# Antibody Fv design against a Bacteroidota carrier domain-containing protein

The target is the carrier domain-containing protein from Bacteroidota bacterium: MSDKLKIEEALFAYVKENTYKETDSLTADTMLFVEGIFDSMGFALLLDHLEEAFGVSPDDDDLVEENFESINAIVAFIEKKRLSDS

The starting Fv, numbered sequentially along each chain, is: VH: EVQLVESGGDLVKPGGSLKLSCAASGFTFSVFDMSWVRQTPDKRLEWVATIRPRTGRKYYPDTVKGRFTISRDNAKNTLYLQMSSLKSEDTAMYYCTRATERRRGVDFAFDYWGQGTSVTVSS VL: NIMMTQSPSSLAVSAGEKVTMNCKSSQSLDGFEAFLYSVAWYQQKPGQSPKLLIYWVSNRYSGVPDRFTGSGSGTDFTLTISSVQTEDLAVYYCHQLYILGHSTFGGGTKLEIK

Predicted complex (target, then binder):
């Protein structure tokens, strides 16, 4: 299983456990904030989770919507940060 | 009952050093963000440092960065603030604070504050 | 860093009156930016440590009476006390916490009861 696929599976599991919304139609392209899957508090908790589970700590320049708007975006962000932080 | 008890405040000369401690009890210390906030004689509040629970990542404002170091000992339930190159503007009551609970009710606010320990930097 | 500017610096009212105090951020907290910052309010009674009243703009902390209401968006945030009680004599501070750990407090609003 690729590292990308492992990260994606972990994020699906995290999102499903950390929202009050129904997740039966959740996909990797679902717009997590636009669709109300996460609110402001959910975003803060997500960043804490990325640090704990993946060792990724966003800097000020990373905190843009396109890095976190979907599971696919977050996977790409994690992969990018791991390469640059190595 | 959540308790935060600060100690180590003292009178020191400019350029001096001081280490503050905060003994925590009544909660699982190791899973909370912990911070120091100071209150100057004019009653203004200034955030001074935060340390995350597991990674130990630390945050400081520019006013103290490079002079102050926050640290924690999760085994002793104790938070520390090492201060060096102290200036008269560092004179304040120093409070130990806890961030709100991490789970779904977690907010970016300080829900418990100690009674404070007084630091005076004077010639 | 975001600056938080409080107004008024002090006010005096009679018990039972409505009080509104304001906090203005130097940077707008709209859209995605609203996800990056939390706004809180604290009460500090004479001789005591601050106590959390409101977090995340409008949520009352546990045990805080209904008369305390937080609101706001963008740059403008308010704390309202609908019917002031004598025990509400305190200094009130607004607080902005950036998600990466930086935070700033407003200068405070001193509330006196006539």
């Amino acid at each position: 299983m690729s590292d990308k696929l492992k990260i994606e599976e972990a994020l699906f599991a995290y999102v499903k456990e950390n929202t009050y919304k129904e997740t039966d139609s959740l996909t990797a392209d679902t717009m997590l904030f636009v669709e109300g899957i996460f609110d402001s508090m959910g975003f803060a908790l997500l960043l804490d989770h990325l640090e704990e589970a993946f060792g990724v700590s966003p800097d000020d320049d990373d905190l843009v919507e396109e890095n976190f708007e979907s599971i696919n975006a977050i996977v790409a962000f994690i992969e990018k940060k791991r390469l640059s932080d190595s | 009952e959540v308790q935060l008890v600060e100690s180590g405040g003292d009178l020191v000369k400019p350029g001096g050093s001081l280490k503050l401690s905060c003994a925590a009890s009544g909660f699982t210390f190791s899973v909370f963000d912990m911070s120091w906030v100071r209150q100057t004689p004019d009653k203004r509040l200034e955030w001074v440092a935060t340390i995350r629970p597991r990674t130990g990542r630390k945050y400081y404002p520019d006013t103290v960065k490079g002079r102050f170091t926050i640290s924690r000992d999760n085994a002793k339930n104790t938070l520390y603030l090492q201060m060096s190159s102290l200036k008269s503007e560092d004179t304040a009551m120093y409070y130990c604070t806890r961030a709100t609970e991490r789970r779904r009710g977690v907010d970016f606010a300080f829900d418990y504050w100690g009674q404070g320990t007084s630091v005076t930097v004077s010639s | 860093n975001i600056m938080m500017t409080q107004s008024p610096s002090s006010l005096a009212v009679s018990a039972g009156e409505k009080v509104t105090m304001n906090c203005k951020s130097s940077q707008s907290l709209d859209g995605f930016e609203a996800f990056l910052y939390s706004v809180a309010w604290y009460q500090q009674k004479p001789g005591q440590s601050p106590k959390l009243l409101i977090y995340w703009v409008s949520n009352r902390y546990s045990g805080v009476p209904d008369r305390f209401t937080g609101s706001g968006s963008g740059t403008d945030f308010t704390l309202t006390i609908s019917s002031v009680q004598t025990e509400d004599l305190a200094v009130y501070y607004c607080h902005q916490l950036y998600i990466l750990g930086h935070s700033t407090f407003g200068g405070g609003t001193k509330l006196e009861i006539k």

All structures and effects on binding described here come from computation rather than experiment.

## The VH contacts and the VL aromatic residues

The first step, VH T55K + VH V106M, is predicted to be neutral and is not kept. In CDR-H2, the lysine still lies against target E51 but lacks the threonine's hydrogen bond. In CDR-H3, the valine's packing on target L45 gives way to a glancing contact with target M41, which VL W56 no longer touches. The contacts do not explain why these losses are tolerated.

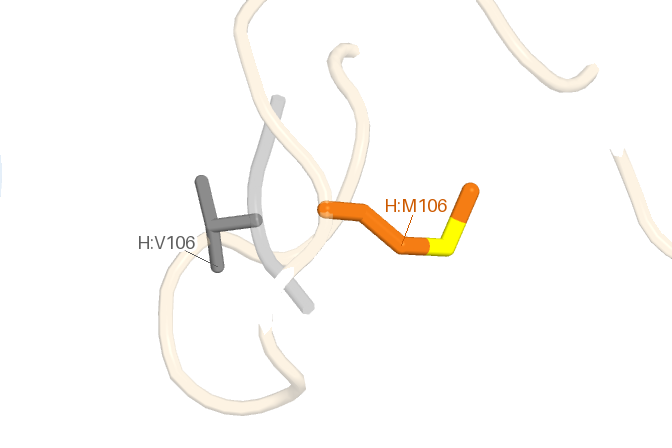
VH V106M, with the old binder laid onto the new pose, old side chain gray and new orange; target residues, blue in close-ups, are too distant to be drawn here. Only one of the repeated predictions is pictured each time, with dashes for its possible hydrogen bonds; the text counts only contacts that most of the models share.

VL F32Y + VL Y98W is predicted to destabilize the complex. In the parent sequence, VL F32 of CDR-L1 rests against target F43, V64 and E65, while VL Y98 of CDR-L3 hydrogen-bonds to target D60 and touches L63. The variant cannot be placed reliably; an added hydroxyl near hydrophobic residues, or a missing one beside the aspartate, may be responsible.

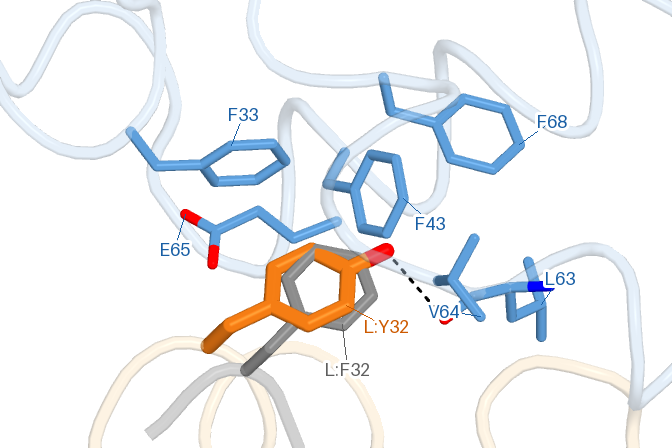
VL F32Y near target F43, V64 and E65.

VH D107S + VL F35Y + VL L100F is computed to make little difference, so the parent sequence stands. VH 107 has no stable contact either way, and the tyrosine retains the phenylalanine's packing against target F33, D39, S40 and F43. VL F100 exchanges target D60 for L47 and P58, and VH R54 gains contact with target E51.

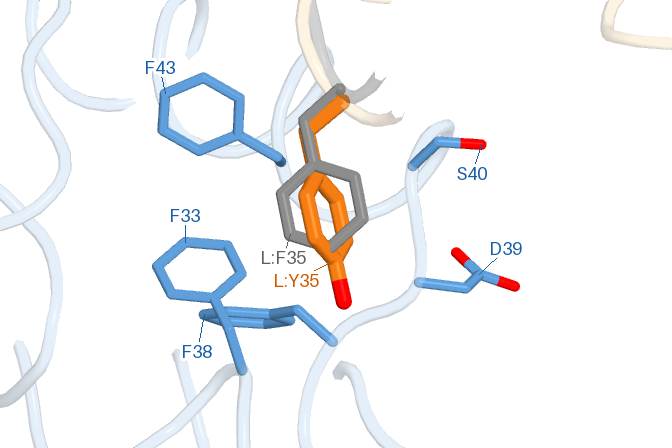
VL F35Y beside target F33, D39, S40 and F43.

The model makes VH R54K + VL F32L much less likely to bind. The original arginine forms a salt bridge with target E52, and the phenylalanine lies against target F43 and V64. No reliable pose emerges. Since charge and hydrophobic character are conserved, reach or shape may matter at one or both positions.

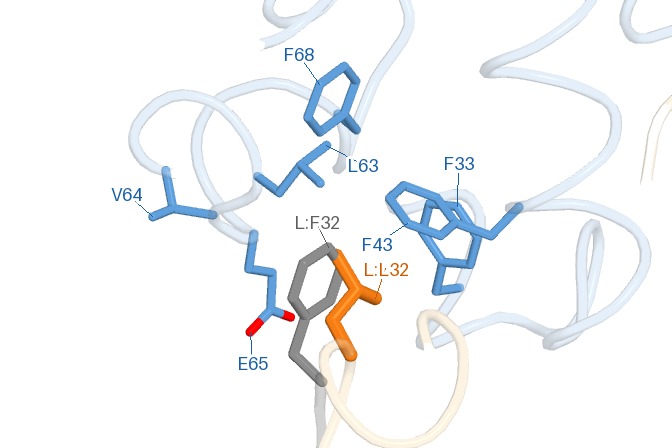
VL F32L with target F43, V64 and E65.

VH T55V + VL Y98D + VL L100Y is predicted to be strongly deleterious. It removes the hydroxyl-bearing residues that bond to target E51 and D60, and enlarges a leucine lying against target D59, D60 and L63. The new geometry is uncertain, but an aspartate beside target D60 plausibly causes repulsion.

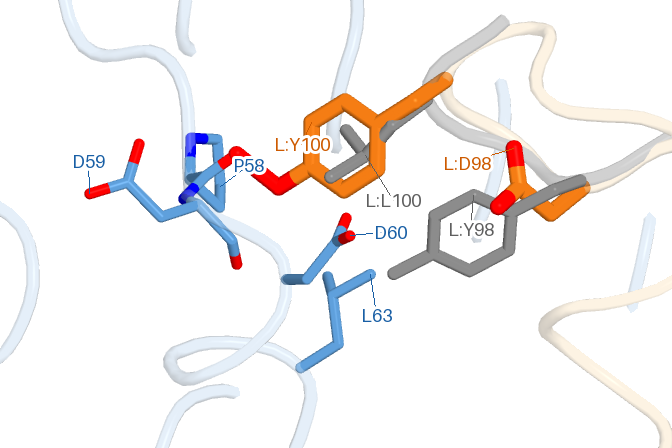
VL L100Y + VL Y98D near target P58, D59, D60 and L63.

VH F108I + VL Y98E is computed to be unfavorable. The ring covering target A44 is lost, and a carboxylate again replaces the hydrogen-bond partner of target D60. Without a dependable pose, poorer packing and charge repulsion both remain possible causes.

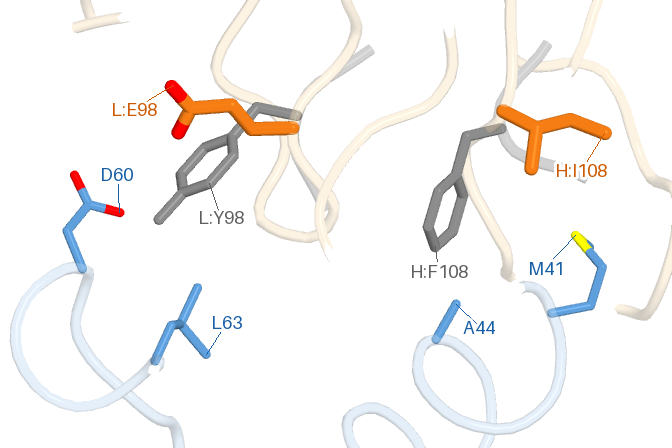
VL Y98E + VH F108I with target M41, A44, D60 and L63.

## CDR-H3 and the surface around target F43

For VH R57N + VH R102K + VL F32S, the prediction is a large destabilization. VH R57 only grazes target S57 and P58, whereas VH R102 forms salt bridges with target D48 and E52. The variant has no trustworthy placement. Lysine may span two carboxylates less well than arginine, and serine offers target F43 and V64 little hydrophobic surface.

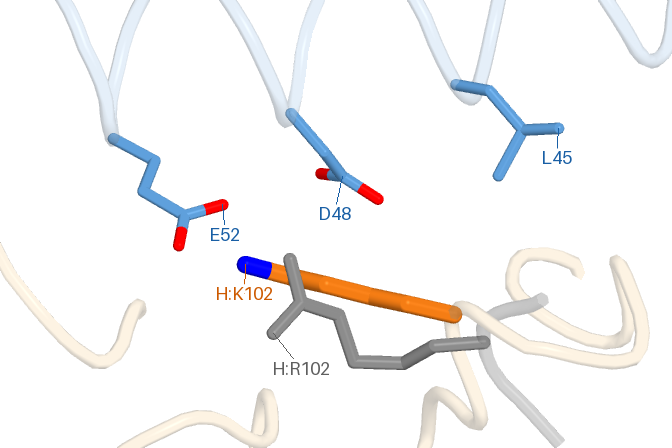
VH R102K beside target L45, D48 and E52.

VH G105K + VL F35Y is predicted to stabilize the complex and becomes the parent sequence. The glycine brushes target M41, the lysine has no steady partner, and the tyrosine keeps the existing contacts. Nearby, VH R103 gains packing against target E52. Because VL F35Y also appears in a neutral step, the lysine may contribute through loop shape or attraction to this acidic surface, although no variant isolates it.

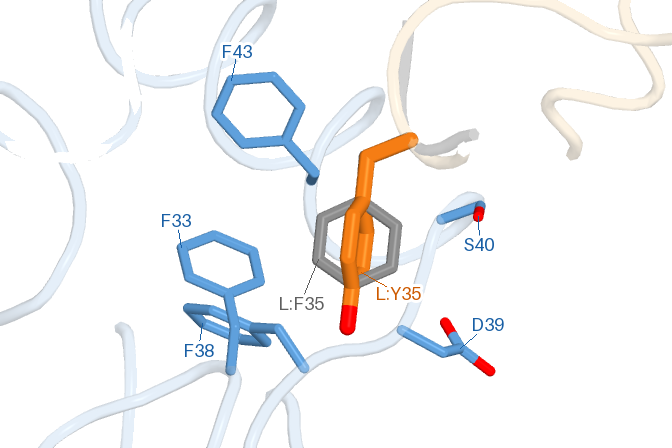
VL F35Y among target F33, D39, S40 and F43.

With VL L36F + VL I99V, the design is less likely to bind, by the model. The phenylalanine meets target F43 and L63 just as the leucine does. The shorter valine keeps target A44 and L47 but no longer reaches F43, possibly leaving a gap in the hydrophobic interface. VH R103 also loses its packing against target E52.

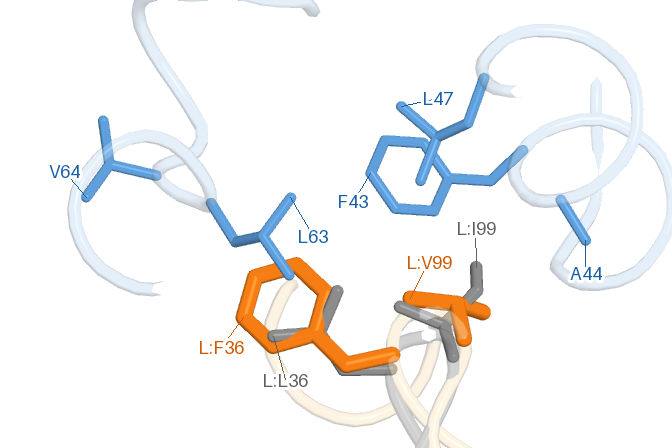
VL I99V + VL L36F with target F43, A44, L47 and L63.

VH T55H + VL L36W + VL Y55V is computed to be highly unfavorable. In the parent sequence, VH T55 only skims target E51, VL L36 contacts target F43 and L63, and the framework residue VL Y55 covers target M41. Tryptophan may crowd its site and valine may expose the methionine, but there is no reliable pose to confirm either.

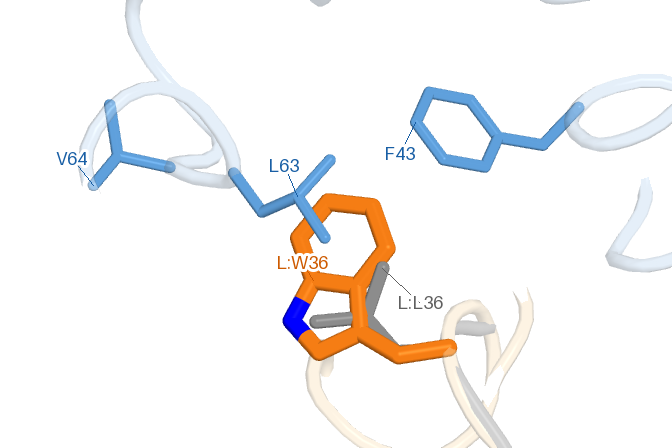
VL L36W near target F43, L63 and V64.

VL E33Q + VL Y35L + VL H102R is predicted to be beneficial and is carried forward. The arginine in CDR-L3 forms a salt bridge with target D60, where histidine has no lasting contact. Leucine preserves the packing against target F33, D39, S40 and F43, so a ring appears dispensable here. VL 33 has no steady contact before or after, and VL F32 loses contact with target F33. The salt bridge and the removal of a negative charge are plausible, inseparable explanations.

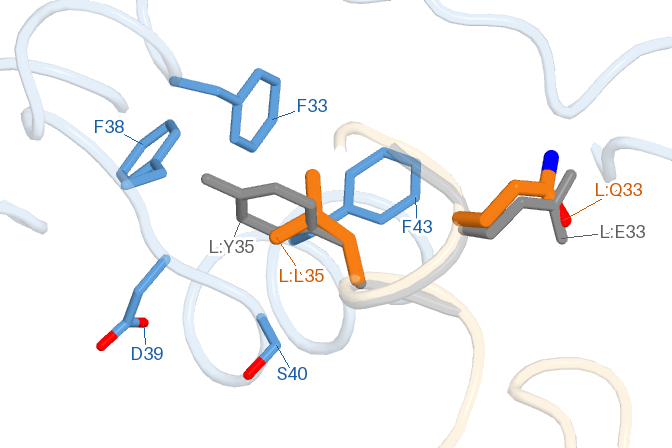
VL Y35L + VL E33Q with target F33, D39, S40 and F43.

## The target helix from S40 to E52 and its neighbors

The next step, VH E101F + VH V106P, is predicted to be deleterious. Neither residue at VH 101 engages the target steadily, and proline keeps target M41 but loses L45. VH R103 gives up the backbone hydrogen bond to target D48 that it makes in the parent sequence, along with its salt bridge and packing with target E52. This suggests a change in the shape of CDR-H3.

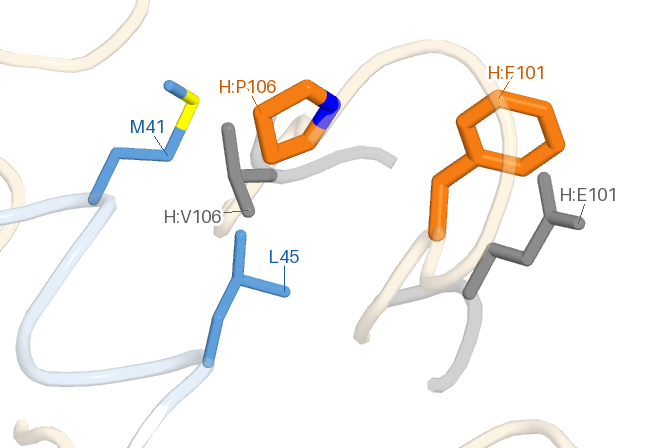
VH V106P + VH E101F near target M41 and L45.

VH E101F + VH F108W is computed to be unfavorable. Both new rings contact target A44, but the salt bridges from VH R52 to target E51 and from VH R102 to target D48 disappear, as does the backbone hydrogen bond of VH R103. The added bulk may displace polar contacts worth more than the packing it brings.

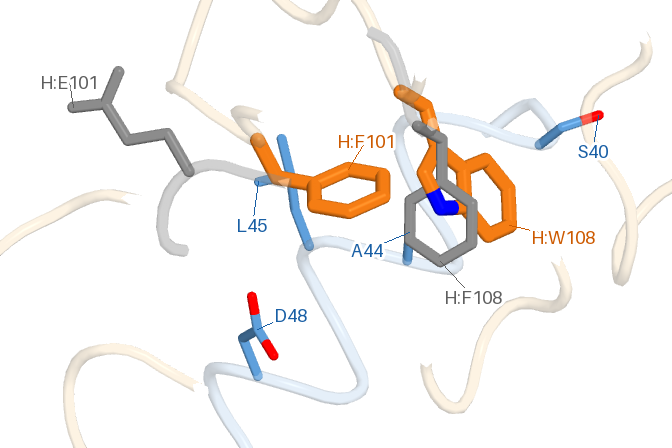
VH F108W + VH E101F with target S40, A44, L45 and D48.

By the model, VH R54F + VL L35G + VL N59Q is far less likely to bind. In the parent sequence, VH R54 and VL N59 make only marginal contact with target E52 and M41, respectively, while VL L35 is well packed. Removing that side chain is a likely cause, though the variant's placement is unresolved.

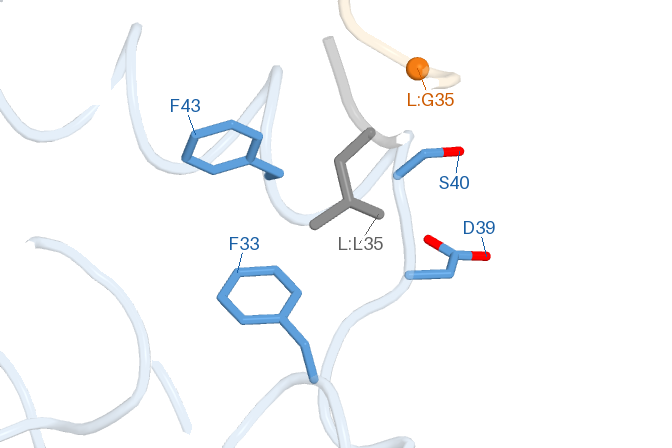
VL L35G beside target F33, D39, S40 and F43.

VH R103N + VH V106P + VL R102P is predicted to destabilize the complex greatly. Asparagine retains none of the arginine's contacts with target D48 and E52, VH P106 again misses target L45, and VL P102 cannot form the salt bridge to target D60. A new bridge from VH R57 to target D59 apparently fails to compensate.

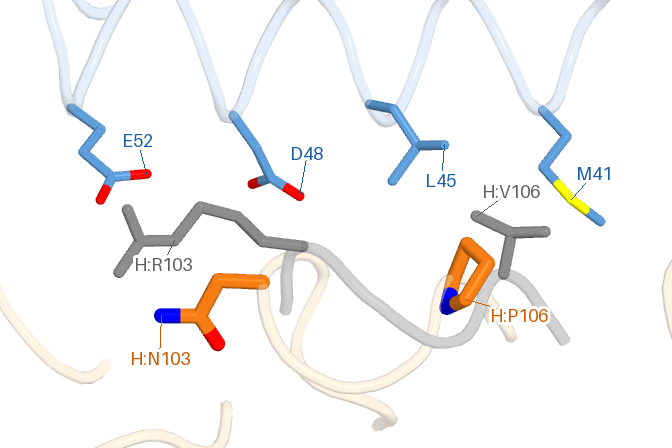
VH R103N + VH V106P with target M41, L45, D48 and E52.

For VH R103K + VL L35D + VL W56Y, the computed effect is strongly unfavorable. The edits replace an arginine engaging target D48 and E52, put a carboxylate near target D39 and F43, and shrink the CDR-L2 ring lying on target S40 and M41. No convincing pose is found; the aspartate seems particularly ill suited to acidic and hydrophobic neighbors.

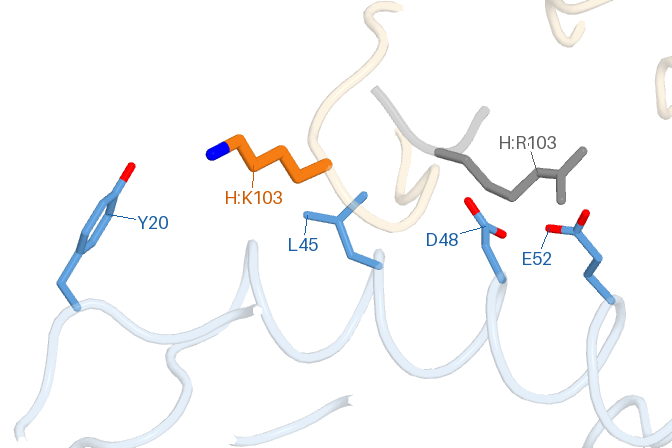
VH R103K, with the variant laid onto the earlier design's pose, near target Y20, L45, D48 and E52.

VH E101F + VH R103S is predicted to be deleterious. Serine abandons target D48 and E52 for a faint contact with M41, and the phenylalanine only grazes target A44. VH V106 loses target L45 and VL W56 loses target M41, suggesting that the disturbance spreads to hydrophobic packing in both chains.

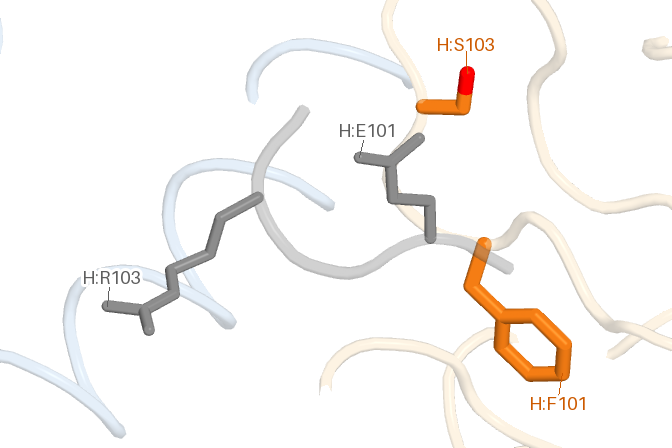
VH R103S + VH E101F, with the old binder laid onto the new pose and no target residue near enough to draw.

VH T55S + VH F108G + VL L100I is much less likely to bind, by the model. Serine hydrogen-bonds to target E51, which the threonine scarcely reaches, but glycine leaves target A44, and isoleucine keeps target L63 while losing D59 and D60. VH R103 and VH V106 also lose contacts. These losses probably outweigh the new hydrogen bond.

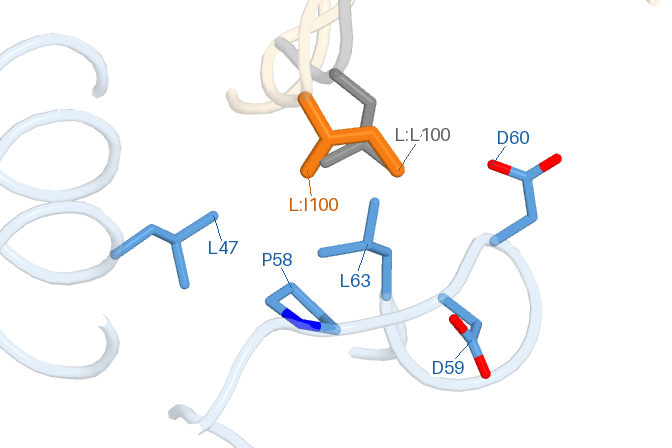
VL L100I near target D59, D60 and L63.

## The interface as a whole

The best design carries VH G105K + VL E33Q + VL F35L + VL H102R relative to the start. It is far more likely to bind, by the model, although its interface is predicted with only moderate confidence.

Its sequence is: VH: EVQLVESGGDLVKPGGSLKLSCAASGFTFSVFDMSWVRQTPDKRLEWVATIRPRTGRKYYPDTVKGRFTISRDNAKNTLYLQMSSLKSEDTAMYYCTRATERRRKVDFAFDYWGQGTSVTVSS VL: NIMMTQSPSSLAVSAGEKVTMNCKSSQSLDGFQALLYSVAWYQQKPGQSPKLLIYWVSNRYSGVPDRFTGSGSGTDFTLTISSVQTEDLAVYYCHQLYILGRSTFGGGTKLEIK

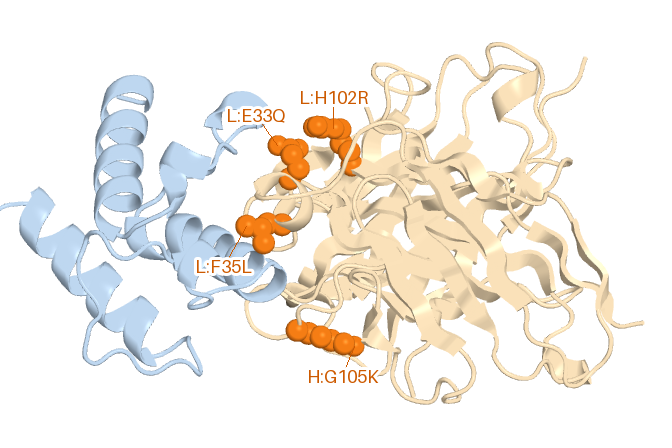
The final complex, with the target pale blue, the binder pale orange and side chains that differ from the start as orange spheres.

The predictions favor arginines facing the target's acidic residues: VH R52, VH R102 and VH R103 along target D48, E51 and E52, and VL R102 at target D60, which also takes a hydrogen bond from VL Y98. For packing, they favor aliphatic side chains at VL L35, VL L36, VL I99 and VL L100 around target F43, L47 and L63, and at VH V106 against target M41 and L45. Aromatic rings complete the surface, with VL F32 on target F43 and V64, VL Y55 and VL W56 on target M41, and VH F108 on target A44. Rings also appear tolerated at VL 35 and VL 100.

The predictions disfavor acids at VL 35 or VL 98, glycine at packing positions, replacement of VL F32 or VH R103, and proline or added aromatic bulk in CDR-H3. Because every step combines edits, these preferences for individual positions remain inferences.